# Reading the interface of a minibinder for a Holliday junction resolvase

The binder covers a largely hydrophobic surface on a Holliday junction resolvase from Coriobacteriia. A target helix presents isoleucine, tryptophan and leucine side chains, while nearby strands and arginine-bearing loops complete the site. The 76-residue minibinder lays two helices across it.

Target sequence: MEGKRNRGEVTAELSEKVWARLCRENALVASEVWVDDASRVDFVAYRPHRPRDRSSNHATAAELESGTFTFVEVKSCMDDFTSGHGRTFEGDENWLVCPLELADSLASKGMLPKGAAVYSPDARGALRKRYDTSEFRQVRVAPAIELIWAMLRRKSSCETGAGFPV

Starting binder sequence: MSDREVYERLAEDLITIAEALKERYKQLKEESGGGDSPELDREFREAMKVISEMISSAGRRIEALEREERRRRRRR

Structure prediction before any mutation:
């Protein structure tokens, strides 16, 4: 029982916070999403373009491409991060979610992932952005409908987000 | 935005997604020359089942919220 429960408990705690945050901000949220044959992303969330400033309620398939996919990877510790798994940052927004100590260590060692924002819990348990390399983000290649289909497959756990303020 | 309005917006988004899924499926069937594609057909049915249940669930939530609004407006 040497430290493994500690990594699993950290991952579970972070994952609960991610899920709650994503469900609040997005229309669809899924976990364990295979975004292609080789890449599984811990969480993928989708929010359609929000036309508050435009009165269009007539959404089309083309409008799905203007929506936002958020890819989230959860890492519990440095060994987890350096394993080379679960670092797929190919969404419109990309998050690395990890403990503060890991976030700070990555920053100090010049190991922050390119094209992602790094979040960790604050003292009250809310996810706070600590670092942000999103300026290096590449444009999303995967078509929106392909990602949505991947989110809806049985292998993924997909639910609606209500978009409720919390 | 009220809770009911949030679910109404969600339902609209889900319907748009469902229509886009149907369009994509038709496109894939055409690209295969209309041949037998049992894996594609199964994946489509499964995705449509998920999205349809989401739409139905949002609809039930909207109806429940409308009933609560009507109850609050009534006087005894």

All structures and effects on binding here are computed estimates, not measurements. Each trial changes the incumbent, meaning the best binder so far.

## Trial 1: Ala58 to Thr

Binder Ala58, in helix 2, has no steady target contact. Does the Thr variant retain less affinity than the starting design?

Prediction: No, it holds far more, and becomes the incumbent. Thr58 also lacks a steady partner, but binder Thr16 gains a hydrogen bond to the backbone of target Ala59. The benefit may be indirect, as local contacts do not explain it.

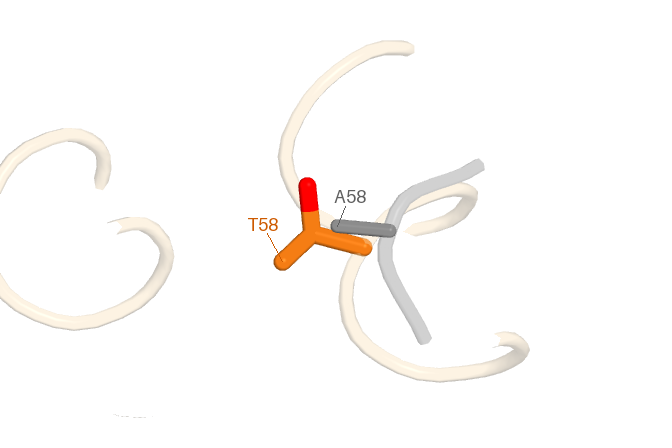
Ala58 to Thr, with the old side chain gray and the new one orange; target residues, blue in close-ups, are too distant to appear here. These views use one predicted model apiece and draw its polar contacts as dashes; the discussion ignores those that don't recur across predictions.

## Trial 2: Ala20 to Ile

Binder Ala20, in helix 1, rests against target Ile145. Would Ile improve, impair or maintain binding?

Prediction: It likely impairs binding greatly. Ile20 touches target Leu64 and Ile145, while binder Thr16 loses contact with that leucine. The branched side chain may crowd a snug spot.

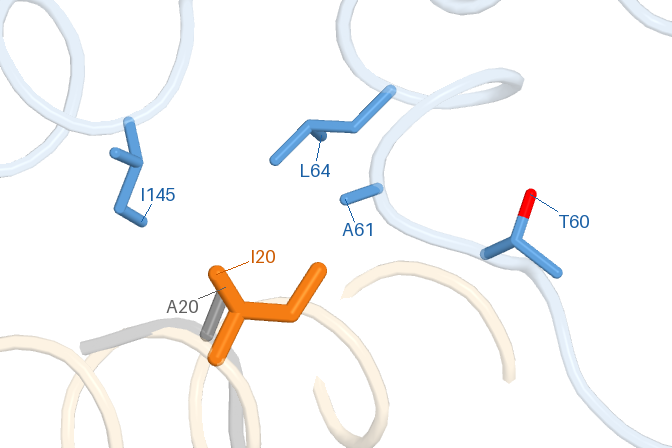
Ala20 to Ile, beside target Thr60, Ala61, Leu64 and Ile145.

## Trial 3: Phe44 to Met

Binder Phe44, in helix 2, lies against target Trp149. Is Met likely to make the binder stickier?

Prediction: No, likely less sticky. Met44 still meets the tryptophan, but a flexible chain probably supports the indole less well than a flat ring does.

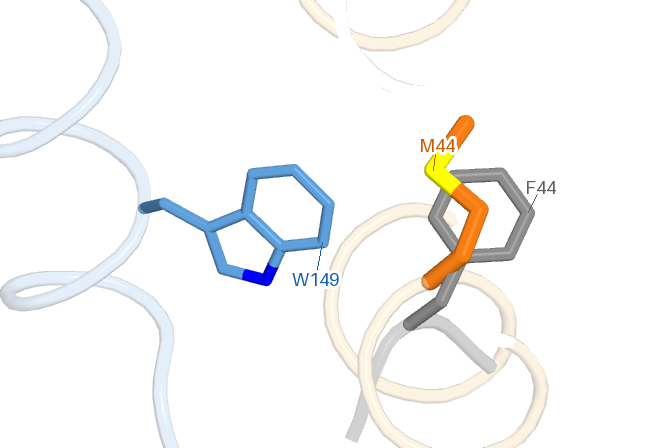
Phe44 to Met, beside target Trp149.

## Trial 4: Val50 to Asn

Binder Val50, in helix 2, contacts target Leu152. How would binding shift with Asn here?

Prediction: It would likely weaken sharply. Asn50 hydrogen-bonds to that leucine's backbone, but binder Thr16 loses its hydrogen bond and binder Glu43 its salt bridge to target Arg153. A polar bond seems a poor trade for hydrophobic packing here.

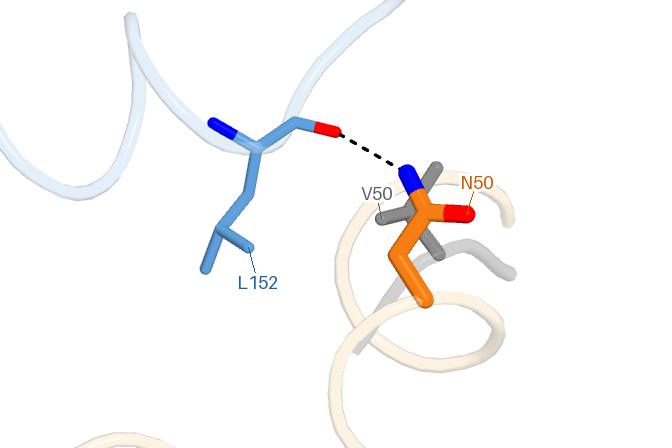
Val50 to Asn, beside target Leu152.

## Trial 5: Leu10 to Arg

Binder Leu10, in helix 1, sits against target Ala27 and Thr160. Does the Arg variant retain less affinity than the incumbent?

Prediction: Yes, it retains less. Arg10 keeps target Ala27 and hydrogen-bonds to the backbone of target Asn26, but leaves target Thr160. Binder Thr16 also loses its hydrogen bond. Compact, nonpolar leucine probably fits these strand residues better.

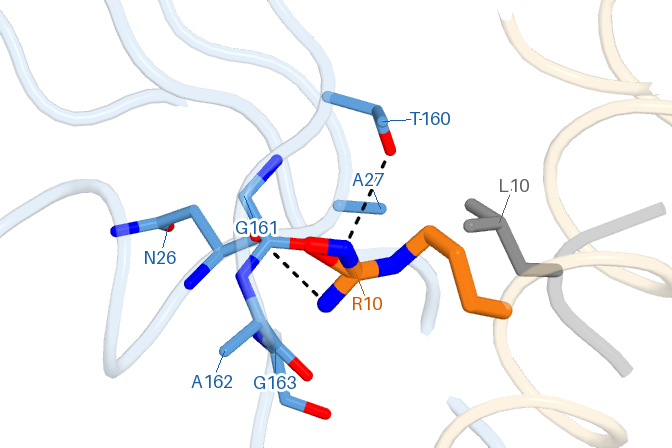
Leu10 to Arg, near target Asn26, Ala27 and Thr160 through Gly163.

## Trial 6: Leu21 to Met

Binder Leu21, in helix 1, nestles against target Ile145 and Trp149. Would Met improve, impair or maintain binding?

Prediction: It likely impairs binding severely. Met21 keeps target Ile145 but swaps Trp149 for Leu152, and binder Thr16 loses its hydrogen bond. Both side chains are hydrophobic, so leucine's branched shape appears to matter.

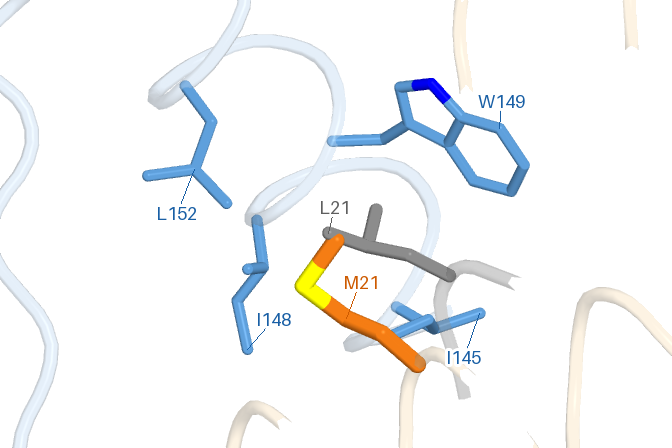
Leu21 to Met, among target Ile145, Ile148, Trp149 and Leu152.

## Trial 7: Tyr25 to Phe

Binder Tyr25, in helix 1, leans on target Trp149. Is Phe likely to make the binder stickier?

Prediction: No, likely far less sticky. Phe25 makes no lasting target contact. Only a hydroxyl is removed, suggesting that this group helps the side chain reach the tryptophan or stay beside it.

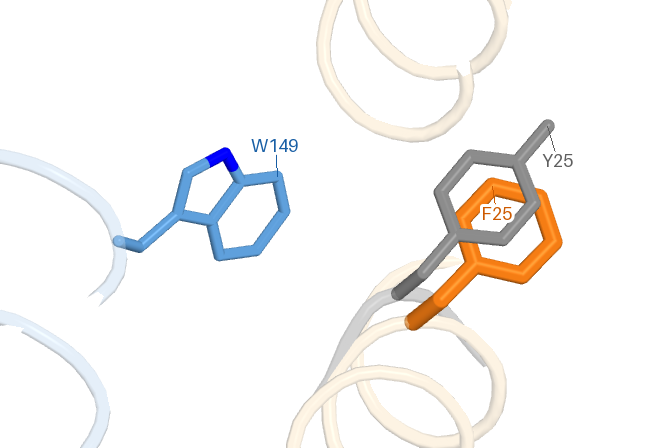
Tyr25 to Phe, with target Trp149.

## Trial 8: Ala20 to Arg

Binder Ala20 touches target Ile145. How would binding shift if this position took on Arg?

Prediction: It would likely weaken greatly. Arg20 reaches target Ala61, Leu64 and Ile145, while binder Arg24 loses its hold on that isoleucine. Since both Ile and Arg fare poorly, the position probably has little room to spare.

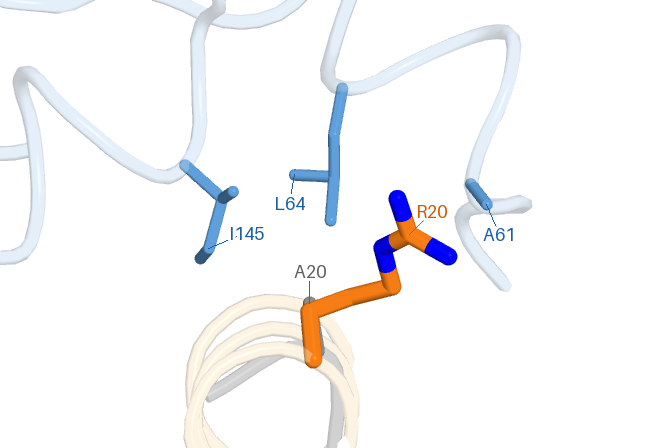
Ala20 to Arg, beside target Ala61, Leu64 and Ile145.

## Trial 9: Leu10 to Tyr

Binder Leu10 bridges target Ala27 and Thr160. Does the Tyr variant retain less affinity than the incumbent?

Prediction: Yes, it retains far less. Tyr10 meets target Ala27 and Phe164, the binder shifts, and neither this position nor binder Leu14 holds target Thr160. Like arginine, tyrosine may be too long for leucine's place.

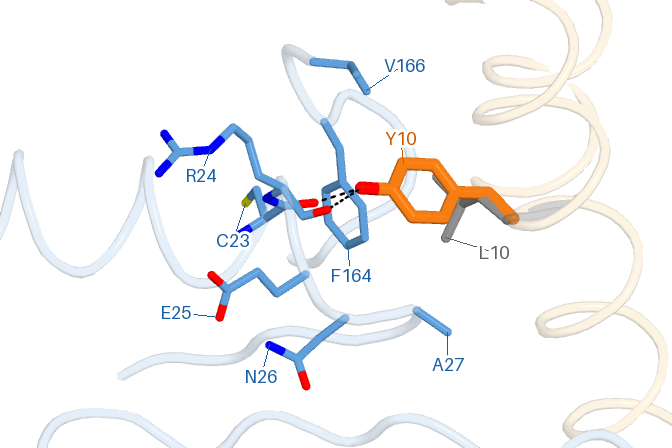
Leu10 to Tyr, with the old binder overlaid on the new pose, near target Asn26, Ala27 and Phe164.

## Trial 10: Leu40 to Phe

Binder Leu40, in helix 2, flanks target Trp149. Is Phe likely to make the binder stickier?

Prediction: No, likely much less sticky. Phe40 still touches the tryptophan, but binder Thr16 loses its hydrogen bond. The ring may disturb how the helices sit, though the contacts explain little of so large a drop.

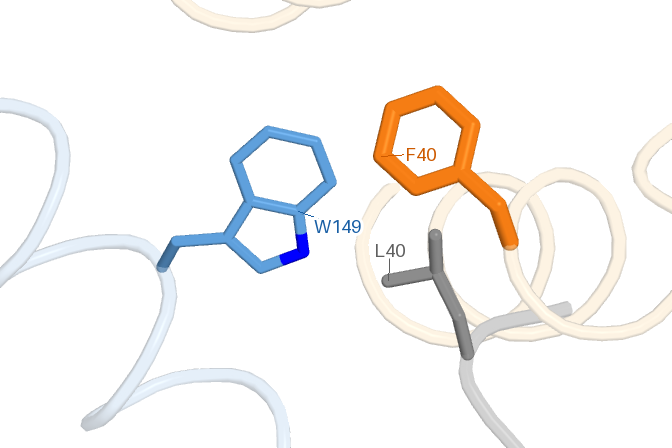
Leu40 to Phe, beside target Trp149.

## Trial 11: Val6 to Ile, Thr16 to Leu, Arg24 to His

In binder helix 1, Val6 touches target Phe164. Binder Thr16 hydrogen-bonds to target Ala59 and contacts Thr60 and Leu64. Binder Arg24 lies along target Ile145 and Trp149 and pairs with Glu146. How would binding shift with Ile6, Leu16 and His24?

Prediction: It would likely weaken. Ile6 only grazes target Ala162. Leu16 meets target Pro48, Ala59 and Leu64 without the hydrogen bond, and His24 keeps the packing without the salt bridge. Those polar losses are plausible causes, but no change is isolated.

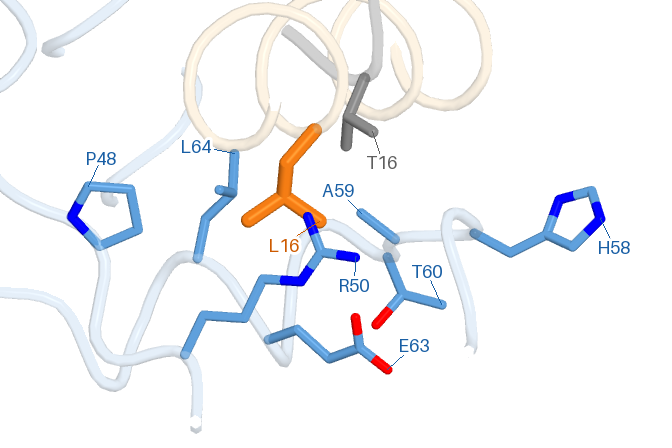
Thr16 to Leu, near target Pro48, Ala59, Thr60 and Leu64.

## Trial 12: Phe44 to Tyr

Binder Phe44 contacts target Trp149. How would binding shift with Tyr in its place?

Prediction: It would probably not shift appreciably, and the incumbent stays. Tyr44 keeps the same contact. Together with the Met result, this suggests that the aromatic ring matters and the hydroxyl is tolerated.

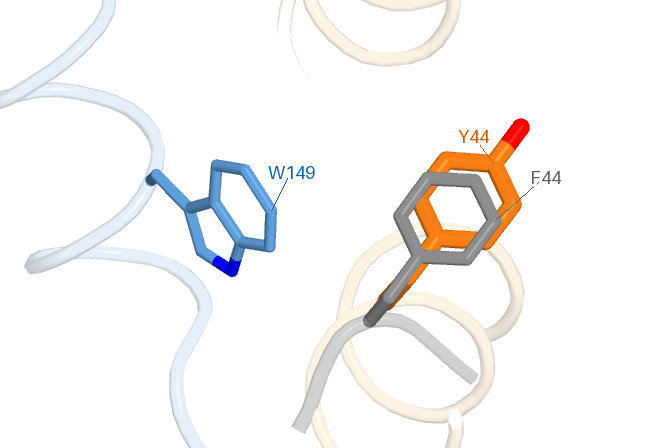
Phe44 to Tyr, beside target Trp149.

## Trial 13: Leu10 to Arg, Phe44 to Tyr, Val50 to Asn

On the binder, Leu10 touches target Ala27 and Thr160, Phe44 touches target Trp149, and Val50 touches target Leu152. Does the variant with Arg10, Tyr44 and Asn50 retain less affinity than the incumbent?

Prediction: Yes, far less. The binder repositions, with Arg10 hydrogen-bonding to the backbone of target Ala27 and touching Ala162. Tyr44 keeps the tryptophan, while Asn50 merely brushes target Leu152. Arg10 and Asn50 are each unfavorable alone, so they probably drive the loss.

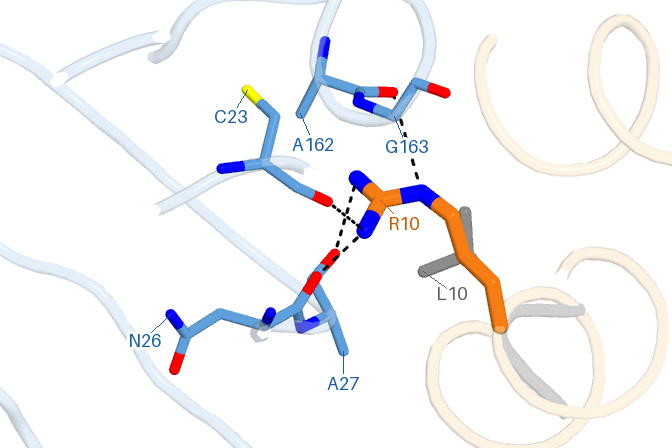
Leu10 to Arg, with the old binder overlaid on the new pose, near target Asn26, Ala27 and Ala162.

## Trial 14: Val6 to Ile, Ala47 to Val, Glu53 to Asp

Binder Val6 contacts target Phe164. In binder helix 2, Ala47 touches target Leu152, and Glu53 has no steady target partner. Would Ile6, Val47 and Asp53 together improve, impair or maintain binding?

Prediction: They likely improve it, and all three join the incumbent. Val47 spans target Trp149, Leu152 and Arg153, and binder Glu43 gains a hydrogen bond to that tryptophan. Ile6 skims target Ala162 and Phe164, while Asp53 remains unengaged. Fuller packing by valine is a plausible reason, though no change is tested alone.

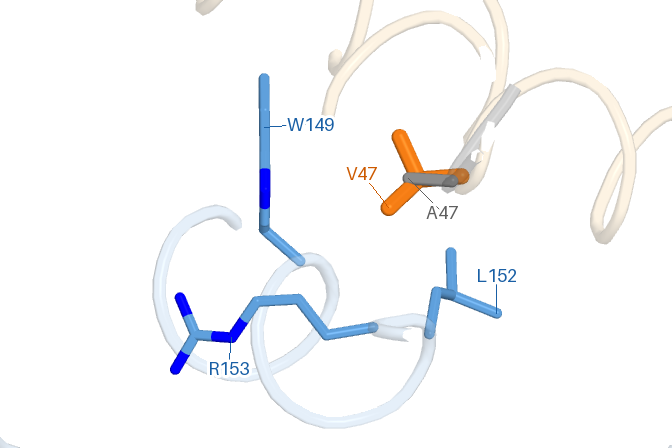
Ala47 to Val, beside target Trp149, Leu152 and Arg153.

## Trial 15: Leu21 to Phe, Leu28 to Gln, Glu46 to Trp

Binder Leu21 contacts target Ile145 and Trp149, and binder Leu28, also in helix 1, shares that tryptophan. Binder Glu46, in helix 2, forms a salt bridge with target Arg154. Are Phe21, Gln28 and Trp46 likely to make the binder stickier?

Prediction: No, likely far less sticky. Phe21 adds target Ile148 and Leu152, but binder Gln28 and Tyr25 both lose the tryptophan. Trp46 gives up the salt bridge and only grazes target Leu152 and Arg153. The losses seem to outweigh the added packing, though blame cannot be apportioned.

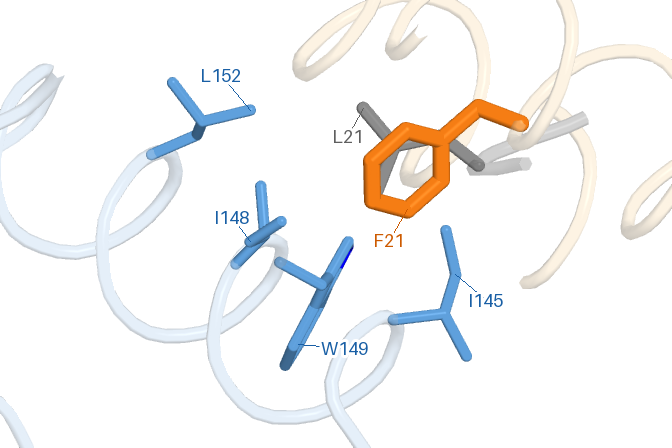
Leu21 to Phe, among target Ile145, Ile148, Trp149 and Leu152.

## Trial 16: Arg9 to Gln, Thr16 to Gln, Met54 to Tyr

In binder helix 1, Arg9 brushes target Arg50 and Phe164, while Thr16 holds target Ala59, Thr60 and Leu64. Binder Met54, in helix 2, sits among target Leu28, Leu152 and Cys158 through Thr160. How would binding shift with Gln9, Gln16 and Tyr54?

Prediction: It would likely weaken greatly. The binder moves, Gln9 rests on target Arg50, and Gln16 keeps only target Ala59, without the hydrogen bond. Tyr54 contacts just target Leu28 and Phe164. Its rigid ring may not fit methionine's niche, but the other changes could contribute.

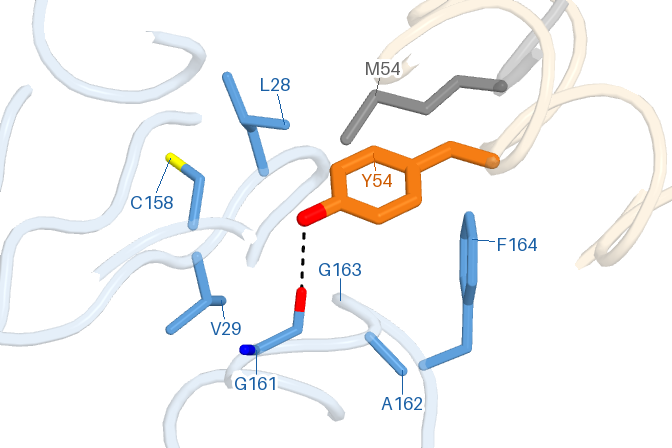
Met54 to Tyr, near target Leu28, Cys158 and Phe164.

## Trial 17: Leu21 to Asp

Binder Leu21 lies against target Ile145 and Trp149. Does the Asp variant retain less affinity than the incumbent?

Prediction: Yes, far less. The complex cannot be modelled reliably, so the new contacts are unknown. Burying a charge against this hydrophobic helix is probably costly.

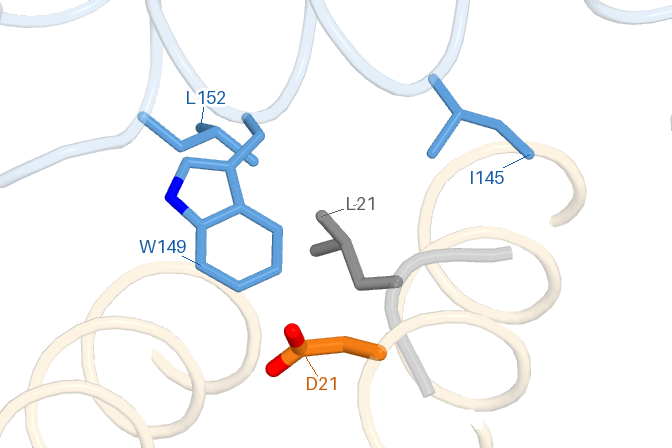
Leu21 to Asp, with target Ile145, Trp149 and Leu152.

## The resulting design

The best design carries Val6 to Ile, Ala47 to Val, Glu53 to Asp and Ala58 to Thr. It is predicted to bind far better than the start, with a confidently modelled interface.

Final binder sequence: MSDREIYERLAEDLITIAEALKERYKQLKEESGGGDSPELDREFREVMKVISDMISSTGRRIEALEREERRRRRRR

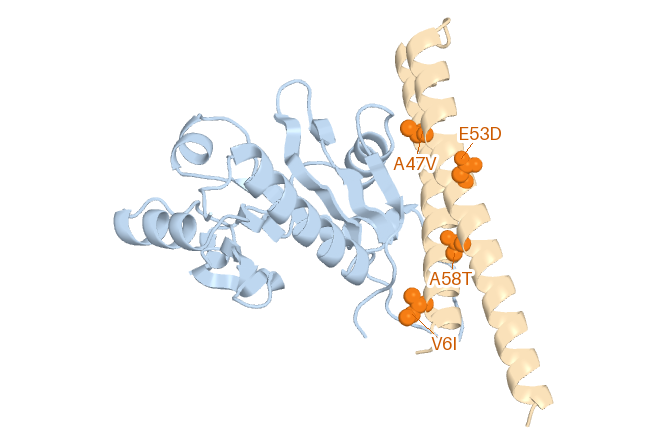
The whole final complex, with the target pale blue, the binder pale orange and the changed side chains as orange spheres.

## What this target wants

The predictions favor a closely fitted hydrophobic collar around target Trp149, built from binder Leu21, Leu28 and Leu40, Tyr25 with its hydroxyl, and Phe or Tyr at position 44. Nearby, they favor a small binder Ala20 against target Ile145, and nonpolar binder Val47 and Val50 against target Leu152. Binder Leu10, Leu14 and Met54 cover the target's strands. Threonine is favored at binder position 58, apparently for an indirect effect.

The favored design also keeps its polar links: binder Thr16 to the backbone of target Ala59, binder Glu43 to target Trp149, binder Arg24 to target Glu146, binder Glu46 to target Arg154, and binder Glu12 and Asp13 to target Arg50. Preferences at binder positions 16, 24, 28, 46, 47 and 54 are less certain, because these change only in groups.

The predictions argue against bulk at binder positions 10, 20 and 40, charge or altered shape at 21, and a polar side chain at 50. On this surface, a side chain's fit appears to matter more than how many target residues it reaches.